# Design review: a minibinder against a Lactococcus AraC family protein

The target was an AraC family ligand binding domain-containing protein from Lactococcus.

Target sequence: MHPNPEWLTKLPNLPEINDNIKFFGGHQQSVKYNWSVDWECHHAFEIMLIVSGVQQTKLRNREYVFKAEDIILIPPGLDHKNSCISKEGLTYFCVHFDIDNSEIQHHLLKNFNILLNRESPAYGKIKKYYMPILICCI

Starting binder sequence: MRKKEIFKELTVKLTPEAKEEVRRLAEKGSMMAFLVYVVNLMIDEVKASPDFLGLSEEELRKYR

A model of the two together, with the target as the first chain:
Amino acid sequence: MHPNPEWLTKLPNLPEINDNIKFFGGHQQSVKYNWSVDWECHHAFEIMLIVSGVQQTKLRNREYVFKAEDIILIPPGLDHKNSCISKEGLTYFCVHFDIDNSEIQHHLLKNFNILLNRESPAYGKIKKYYMPILICCI
Amino acid sequence: MRKKEIFKELTVKLTPEAKEEVRRLAEKGSMMAFLVYVVNLMIDEVKASPDFLGLSEEELRKYR
């Protein structure tokens, strides 16, 4: 018998699950000043794009302040607490995605930075492709 | 409080090349490059879905 993952992927009921990325709950949300979500973590990656307003995100060891056009990646298992700290309210787009592979998640959690802003090298590529789609949904 | 759902679920089927690239980026711990690659996969799938945004196929060609 071949005991590795290739053996499992040949089972007739799940031939493509290991070869997929599933994105869940793509939504835009507007919340009021002082909106807050208690500390949470989840099994999926979370991508947030700040459309307007100012979000505070607390982690166990530091906190961040995000503003319009900032992009946030929250990896699985990372405790975080989001709140709206702008009096005009906060609007963001959010989506979750799952890569069901603990080794991949482990490697990503070793050295991560949750902020992409105008100073980040990857920002321009994500904004160029990502924002036009979201704007059309508005 | 207002919420606008854009999609409930969007599944991207990975080619062998994309699967290997996702693993390579994750193993290097390149969170930034990993995010860029995964977001591009999502965007490509959204562009290929003619009903996703309520746009016609002609309008969607503007984003391809």

All structures and binding outcomes here were predicted computationally, not measured.

## 1. R24K, N40F, D51E

The starting binder received R24K, N40F and D51E. Its Asn40, in helix 2, grazed target Tyr129, while Arg24 and Asp51 had no stable partners. The binder was now predicted to bind far more readily and became the current lead.

Phe40 packed against target Ile21 and Phe23, and the pose shifted, bringing binder Met31 onto target Leu49, Phe93 and Cys137. A new aromatic ring plausibly resettled the helix on this hydrophobic surface, though no mutation was tested alone.

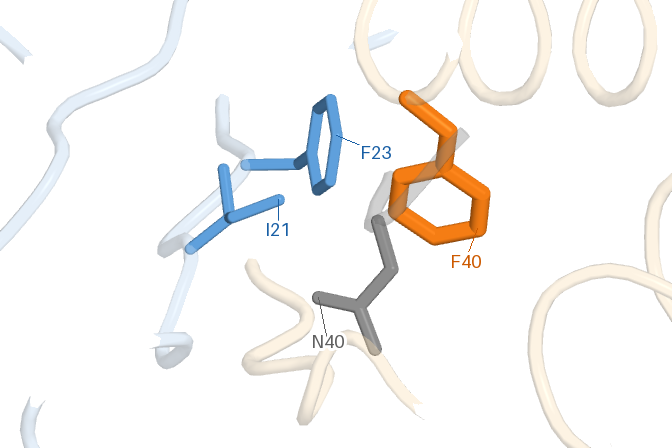
N40F near target Ile21 and Phe23, with the old binder laid onto the new pose, the old side chain gray, the new one orange and target residues blue. Only one of the repeated predictions is pictured each time, with dashes for its possible hydrogen bonds; a bond that most other predictions lack is treated as absent in the text.

## 2. E5Q, A26I, E51R

Before E5Q, A26I and E51R, binder Ala26 in helix 1 rested on target Ile133, and both glutamates made only glancing contacts. This variant lost much of its predicted affinity.

In a different pose, Ile26 met target Ile104 and His107, Gln5 hydrogen-bonded to the target Gly26 backbone, and Arg51 had no lasting contact. Isoleucine may have been too bulky for alanine's place.

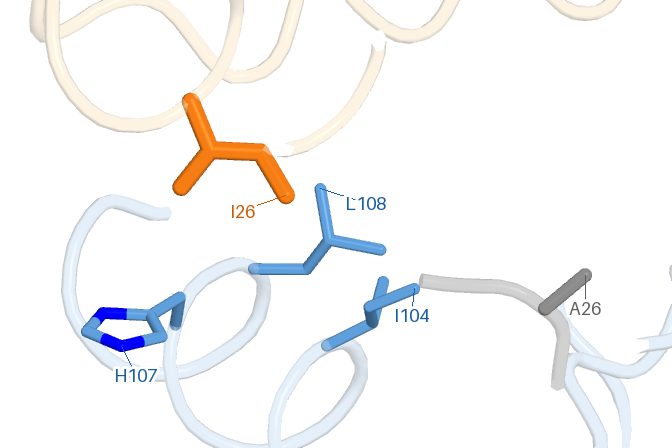
A26I near target Ile104, His107 and Leu108, with the old binder laid onto the new pose.

## 3. E5R, F34V, M42K

E5R changed a lightly engaged strand residue, while F34V and M42K changed helix 2, where Phe34 touched target Leu49, Ile71, Tyr130 and Ile133, and Met42 touched target Leu73 and Phe112. Modelled binding was greatly diminished.

The binder could not be placed reliably. Shrinking one hydrophobic anchor and charging another may have undermined the helix's packing.

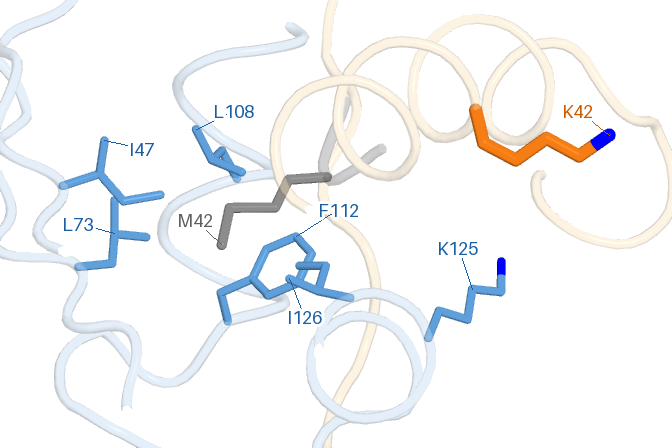
M42K laid onto the earlier pose, near target Leu73, Leu108 and Phe112.

## 4. M1L, E9D, E45D

M1L replaced a contact with target Val31, while E9D and E45D shortened glutamates that formed salt bridges with target Lys22 and Lys125, respectively. The computed verdict was an impaired binder.

Leu1 packed against target Gln29 and Val31, but both salt bridges disappeared. Aspartate kept the charge yet probably lacked the reach.

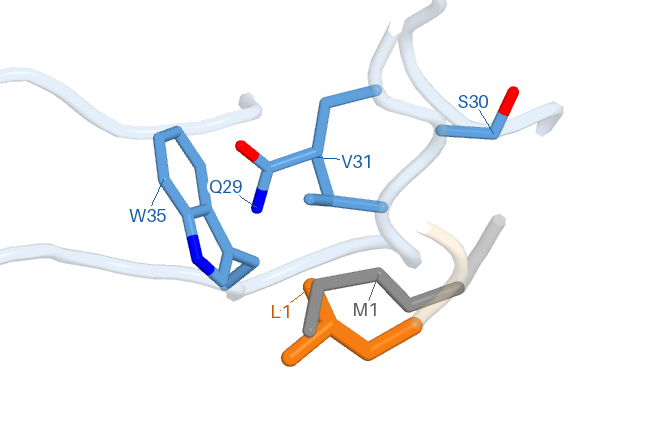
M1L beside target Gln29, Ser30, Val31 and Trp35.

## 5. K4Y, K8H, L35Y

K4Y and K8H altered residues whose backbones paired with target Gln28 and Gly25, and L35Y altered a helix 2 leucine seated on target Ile47, Met48, Leu49 and Phe93. The binder was now expected to bind far less readily.

Tyr4 kept its pairing, but His8 did not. Tyr35 hydrogen-bonded to the target Phe93 backbone while losing target Met48 and Leu49, suggesting that a large, polar-tipped ring fitted this patch poorly.

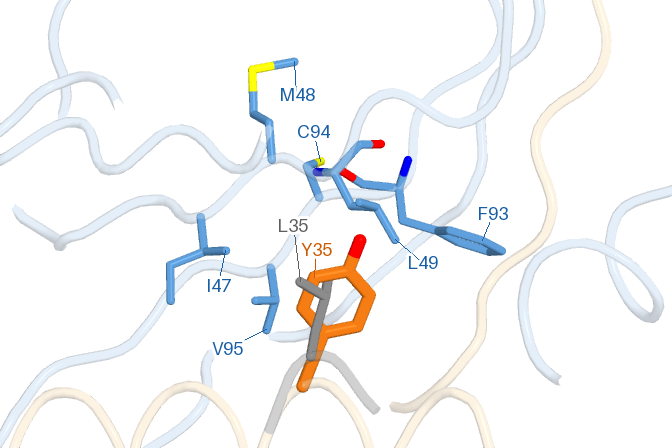
L35Y among target Ile47, Met48, Leu49, Phe93 and Val95.

## 6. F7R, L10Y, Y37F

This design combined F7R, L10Y and Y37F. Binder Phe7, in strand 1, lay against target Phe23, Phe24, Gly26 and Val95; Leu10 paired with target Phe23, and Tyr37 touched target Tyr129. The variant lost predicted affinity.

Tyr10 stayed paired and Phe37 met target Ile133, but Arg7 disengaged and neighboring strand contacts loosened. A charge probably suited that nonpolar site badly.

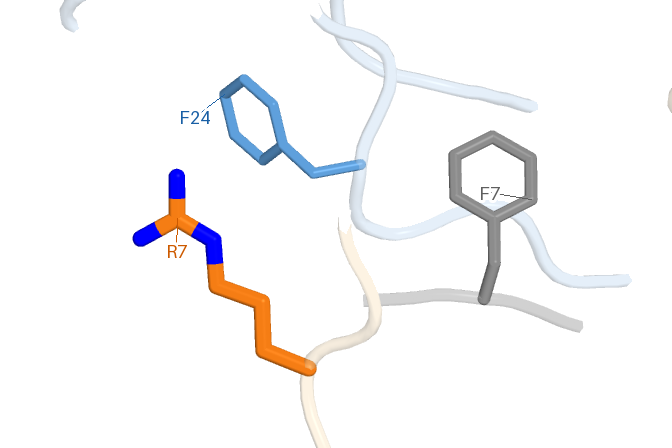
F7R near target Phe24, with the old binder laid onto the new pose.

## 7. R2Q, K8R, V12Y

R2Q, K8R and V12Y changed binder residues whose backbones hydrogen-bonded to target Ser30, Gly25 and Ile21; Val12 also touched target Phe23. Predicted binding was enhanced, and this design became the current lead.

All those contacts persisted. Binder Leu14 gained target Ile21 and binder Met42 gained target Leu108, though some other packing was lost. The contacts did not clearly explain the gain or single out a mutation.

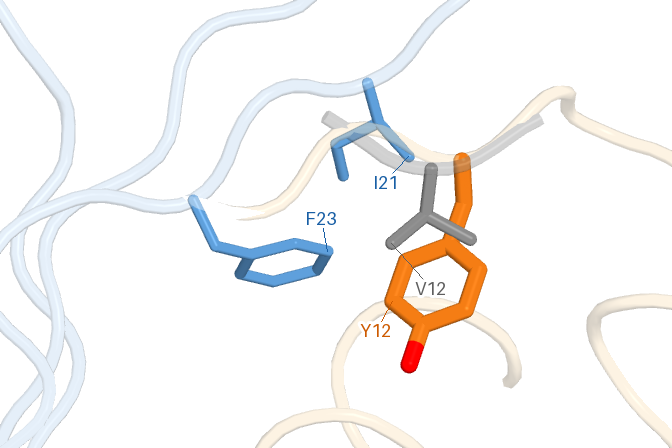
V12Y beside target Ile21 and Phe23.

## 8. L10M, S49P, F52L

L10M changed the strand 2 residue paired with target Phe23. S49P and F52L changed a loop where Ser49 brushed target Asn111 and Phe52 covered target Glu103, Ile104 and His107. The prediction was a roughly equivalent binder, and the current lead stayed.

Met10 remained paired, while both loop residues lost contact. Their contribution seemed dispensable, or was offset by binder Val46 reaching target Asn111 and Phe112.

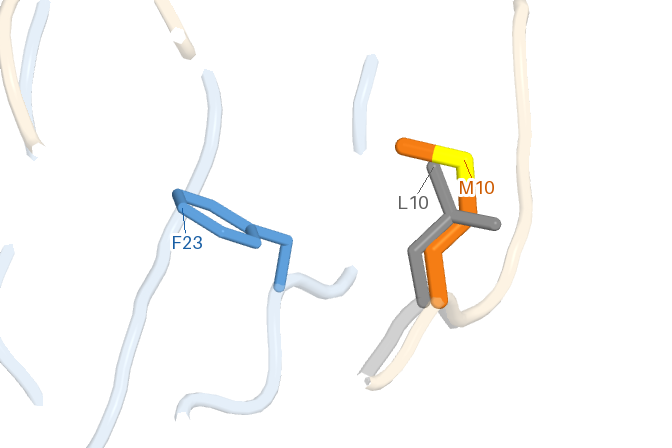
L10M beside target Phe23.

## 9. L10V, L14Y, F34Y

Next came L10V, L14Y and F34Y. Binder Leu10 paired with target Phe23, loop residue Leu14 touched target Asp19 and Ile21, and Phe34 touched target Leu49, Tyr130 and Ile133. The binder was predicted to bind about as before, and the mutations were not kept.

Val10 and Tyr14 preserved the old contacts. Tyr34 hydrogen-bonded to the target Tyr123 backbone and reached target Ile71, Ile126 and Lys127 but left Ile133. The site apparently accommodated a hydroxyl without evident benefit.

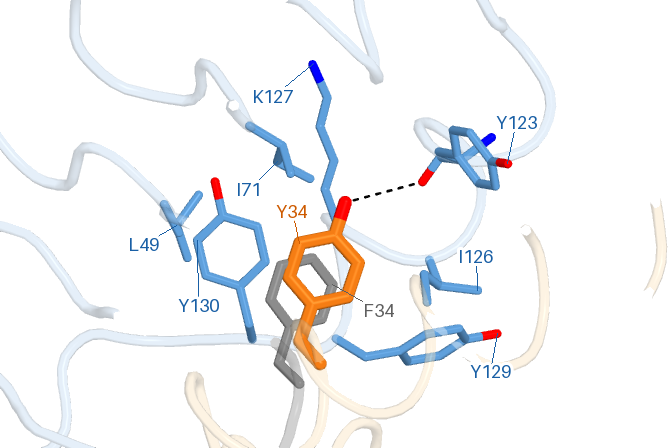
F34Y among target Leu49, Ile71, Tyr123, Ile126 and Tyr130.

## 10. L10A, L41I, M42K

L10A trimmed the residue paired with target Phe23, L41I altered a contact with target Ile126, and M42K replaced a methionine lying among target Leu73, Leu108 and Phe112. The variant's computed affinity fell sharply.

Ala10 and Ile41 kept their partners. Lys42 touched target Leu108 and Leu116 but left Leu73 and Phe112, and the binder's N-terminal contacts frayed. Placing a charge among hydrophobic residues was the likeliest cost.

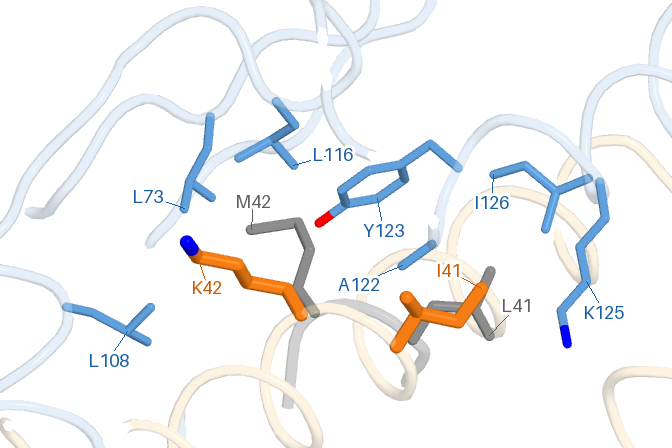
M42K and L41I near target Leu73, Leu108, Leu116 and Ile126.

## 11. L10Y, M31E, Y37I

Before L10Y, M31E and Y37I, binder Leu10 paired with target Phe23, Met31 at the start of helix 2 touched target Val51, Phe93 and Cys137, and Tyr37 had no regular partner. Modelled binding was strongly diminished.

Tyr10 stayed paired and Ile37 remained free. Glu31 lay against target Leu49 and Phe93, where its carboxylate probably gave up water without finding a compensating charge.

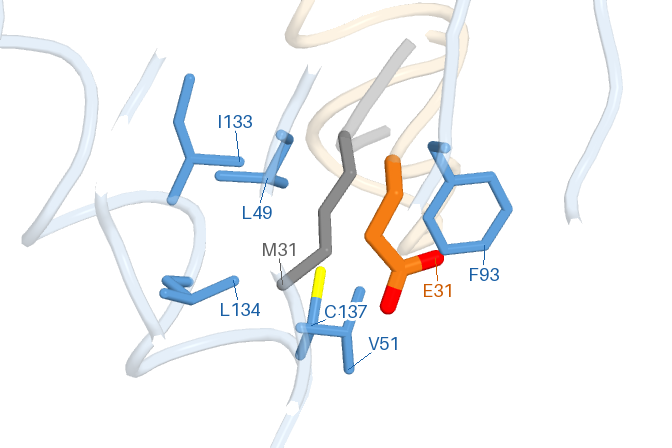
M31E among target Leu49, Val51, Phe93 and Cys137.

## 12. K3L, L10H, Y37R

K3L replaced a strand 1 lysine resting on target His27 and Gln29, L10H changed the partner of target Phe23, and Y37R changed an unengaged helix position. The predicted verdict was a weaker binder.

Leu3 and His10 retained those contacts, and Arg37 skimmed target Tyr129. Binder Leu35 and Val38 each lost a packing partner, but the contacts offered no clear cause.

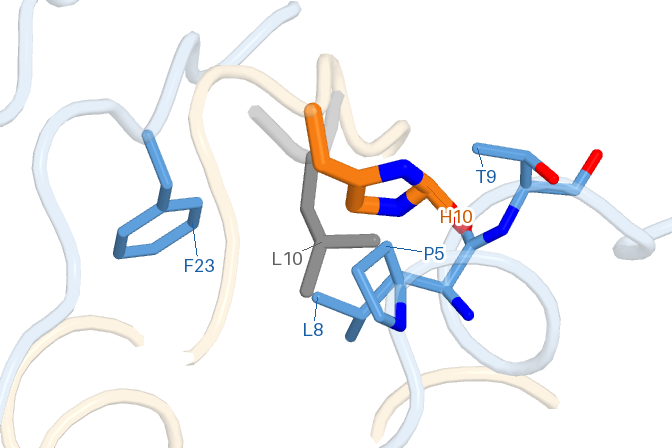
L10H near target Pro5, Leu8, Thr9 and Phe23.

## 13. F7W, L10T, G29S

F7W enlarged the ring lying on target Phe23, Phe24, Gly26 and Val95, alongside L10T opposite target Phe23 and G29S at a free loop position. The binder was now expected to bind much less readily.

Thr10 stayed paired and Ser29 grazed target Cys137. Trp7 held only target Gly26, and the binder's first residues lost contacts. The indole may have been too large, displacing the strand.

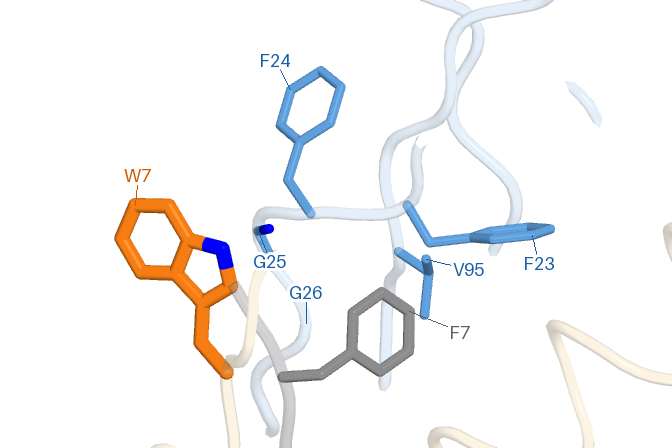
F7W near target Phe23, Phe24, Gly26 and Val95.

## 14. S30H, M42L, I43L

This design carried S30H, M42L and I43L. Binder Ser30 was unengaged, Met42 touched target Leu73, Leu108 and Phe112, and Ile43 touched target Ile99 and Ile104. The variant suffered a large loss of predicted affinity.

His30 brushed target Cys137, Leu42 lost target Leu73, and Leu43 traded target Ile104 for Ile21. Hydrophobicity alone seemed insufficient; methionine's flexible length and isoleucine's shape may both have mattered.

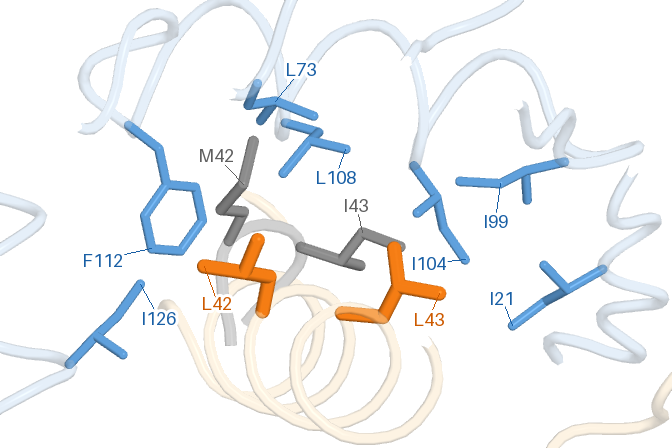
M42L and I43L among target Ile21, Leu73, Ile99, Ile104, Leu108 and Phe112.

## 15. K3G, E9I, L14K

K3G, E9I and L14K spanned the binder's extended segment. Lys3 touched target His27 and Gln29, Glu9 formed a salt bridge with target Lys22, and Leu14 touched target Asp19 and Ile21. Computed binding was diminished.

Gly3 disengaged, Ile9 merely grazed target Phe23, and Lys14 kept target Ile21 but lost the backbone bond to Asp19. Pairing weakened at both ends, perhaps partly through glycine's flexibility.

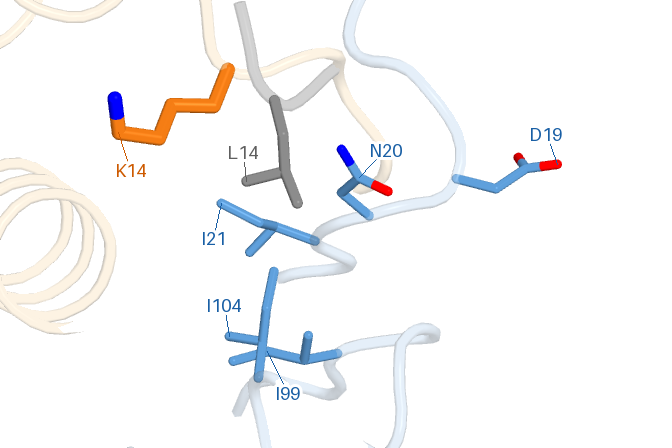
L14K near target Asp19, Asn20 and Ile21.

## 16. K13G, L14A, S30A

Before K13G, L14A and S30A, binder Lys13 lightly touched target Ile17, Asp19 and Asn20, Leu14 rested on target Asp19 and Ile21, and Ser30 was free. The modelled verdict was a severely impaired binder.

No trustworthy pose emerged. A flexible glycine beside a truncated hydrophobic side chain might have released the end of strand 2.

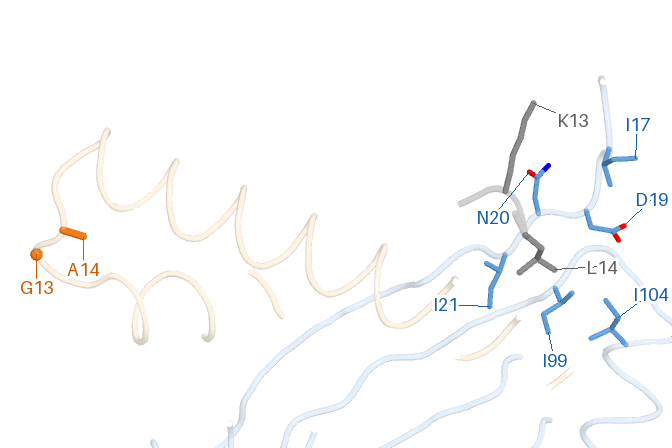
L14A and K13G laid onto the earlier pose, near target Ile17, Asp19, Asn20 and Ile21.

## 17. K4P, Y12V, M31P

K4P and Y12V changed strand residues paired with target Gln28 and Ile21, and M31P replaced the contact with target Val51, Phe93 and Cys137. The binder was now predicted to bind far less readily.

Val12 stayed paired and touched target Leu11 and Phe23, while Pro31 met target Phe93 and Ile133. Pro4 lost its backbone bond, and nearby contacts went too. Proline lacks an amide hydrogen and probably disrupted strand pairing.

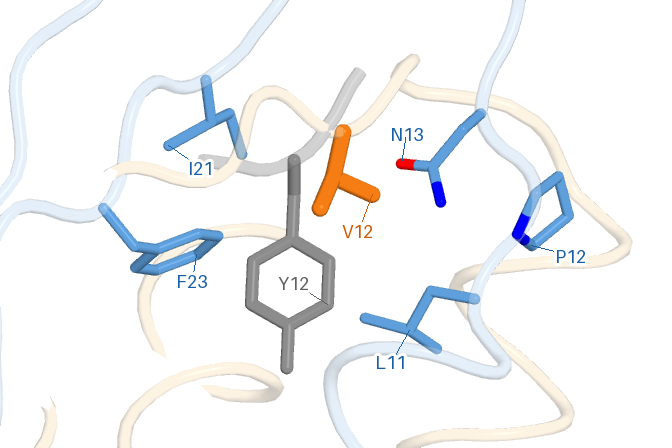
Y12V near target Leu11, Ile21 and Phe23.

## 18. F7V, Y12V, M31P

Y12V and M31P were applied to the current lead again, now with F7V at the ring touching target Phe23, Phe24, Gly26 and Val95. The variant roughly kept its predicted affinity and was not adopted.

Val7 touched target Phe23 and made backbone bonds to target Gly25 and Gly26. Val12 stayed paired, and Pro31 retained target Phe93 and Cys137, plausibly because a helix's first turn tolerates proline. The comparison pointed to K4P as the main liability in design 17.

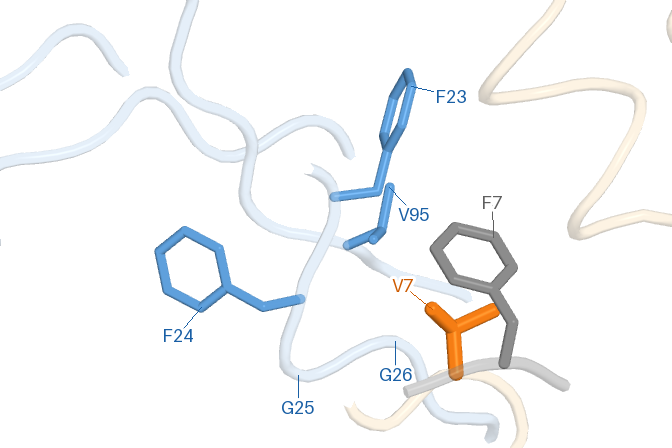
F7V near target Phe23, Gly25, Gly26 and Val95.

## The final design

The best design overall was design 7, carrying R2Q, K8R, V12Y, R24K, N40F and D51E. It was predicted to bind far better than the start, with a confidently modelled interface.

Final binder sequence: MQKKEIFRELTYKLTPEAKEEVRKLAEKGSMMAFLVYVVFLMIDEVKASPEFLGLSEEELRKYR

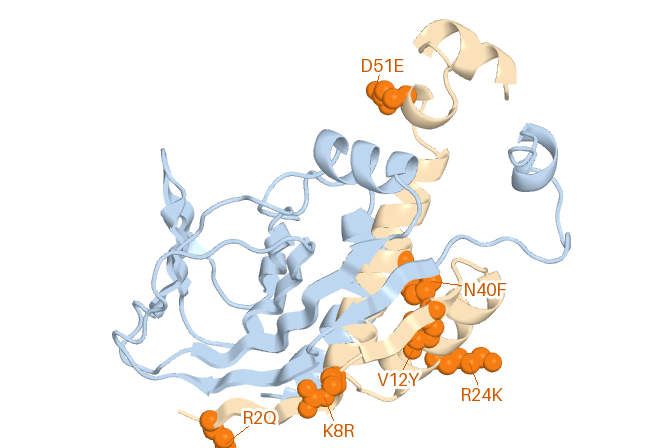
The final complex, with the target pale blue, the binder pale orange and side chains differing from the start as orange spheres.

## What this target wants from a binder

The predictions favored an extended binder segment paired, backbone to backbone, along target Asp19 to Ser30, plus a helix covering the neighboring hydrophobic surface. Because mutations came in groups, individual preferences remained inferences.

Along the binder's strands, they favored phenylalanine or valine at 7, glutamate at 9 to reach target Lys22, and a substantial side chain such as leucine or tyrosine at 14. Position 10 acted mainly through its backbone and accepted methionine or valine.

On binder helix 2, they favored a nonpolar residue at 31, an aromatic at 34, Leu35 against target Ile47 and Phe93, Phe40 against target Phe23, Met42 reaching target Leu73, and Ile43 against target Ile99 and Ile104.

The changes to avoid, by these predictions, were charges at binder positions 7, 31 and 42, oversized rings at 7 and 35, shortened acidic side chains at 9 and 45, and proline or glycine within the pairing strands.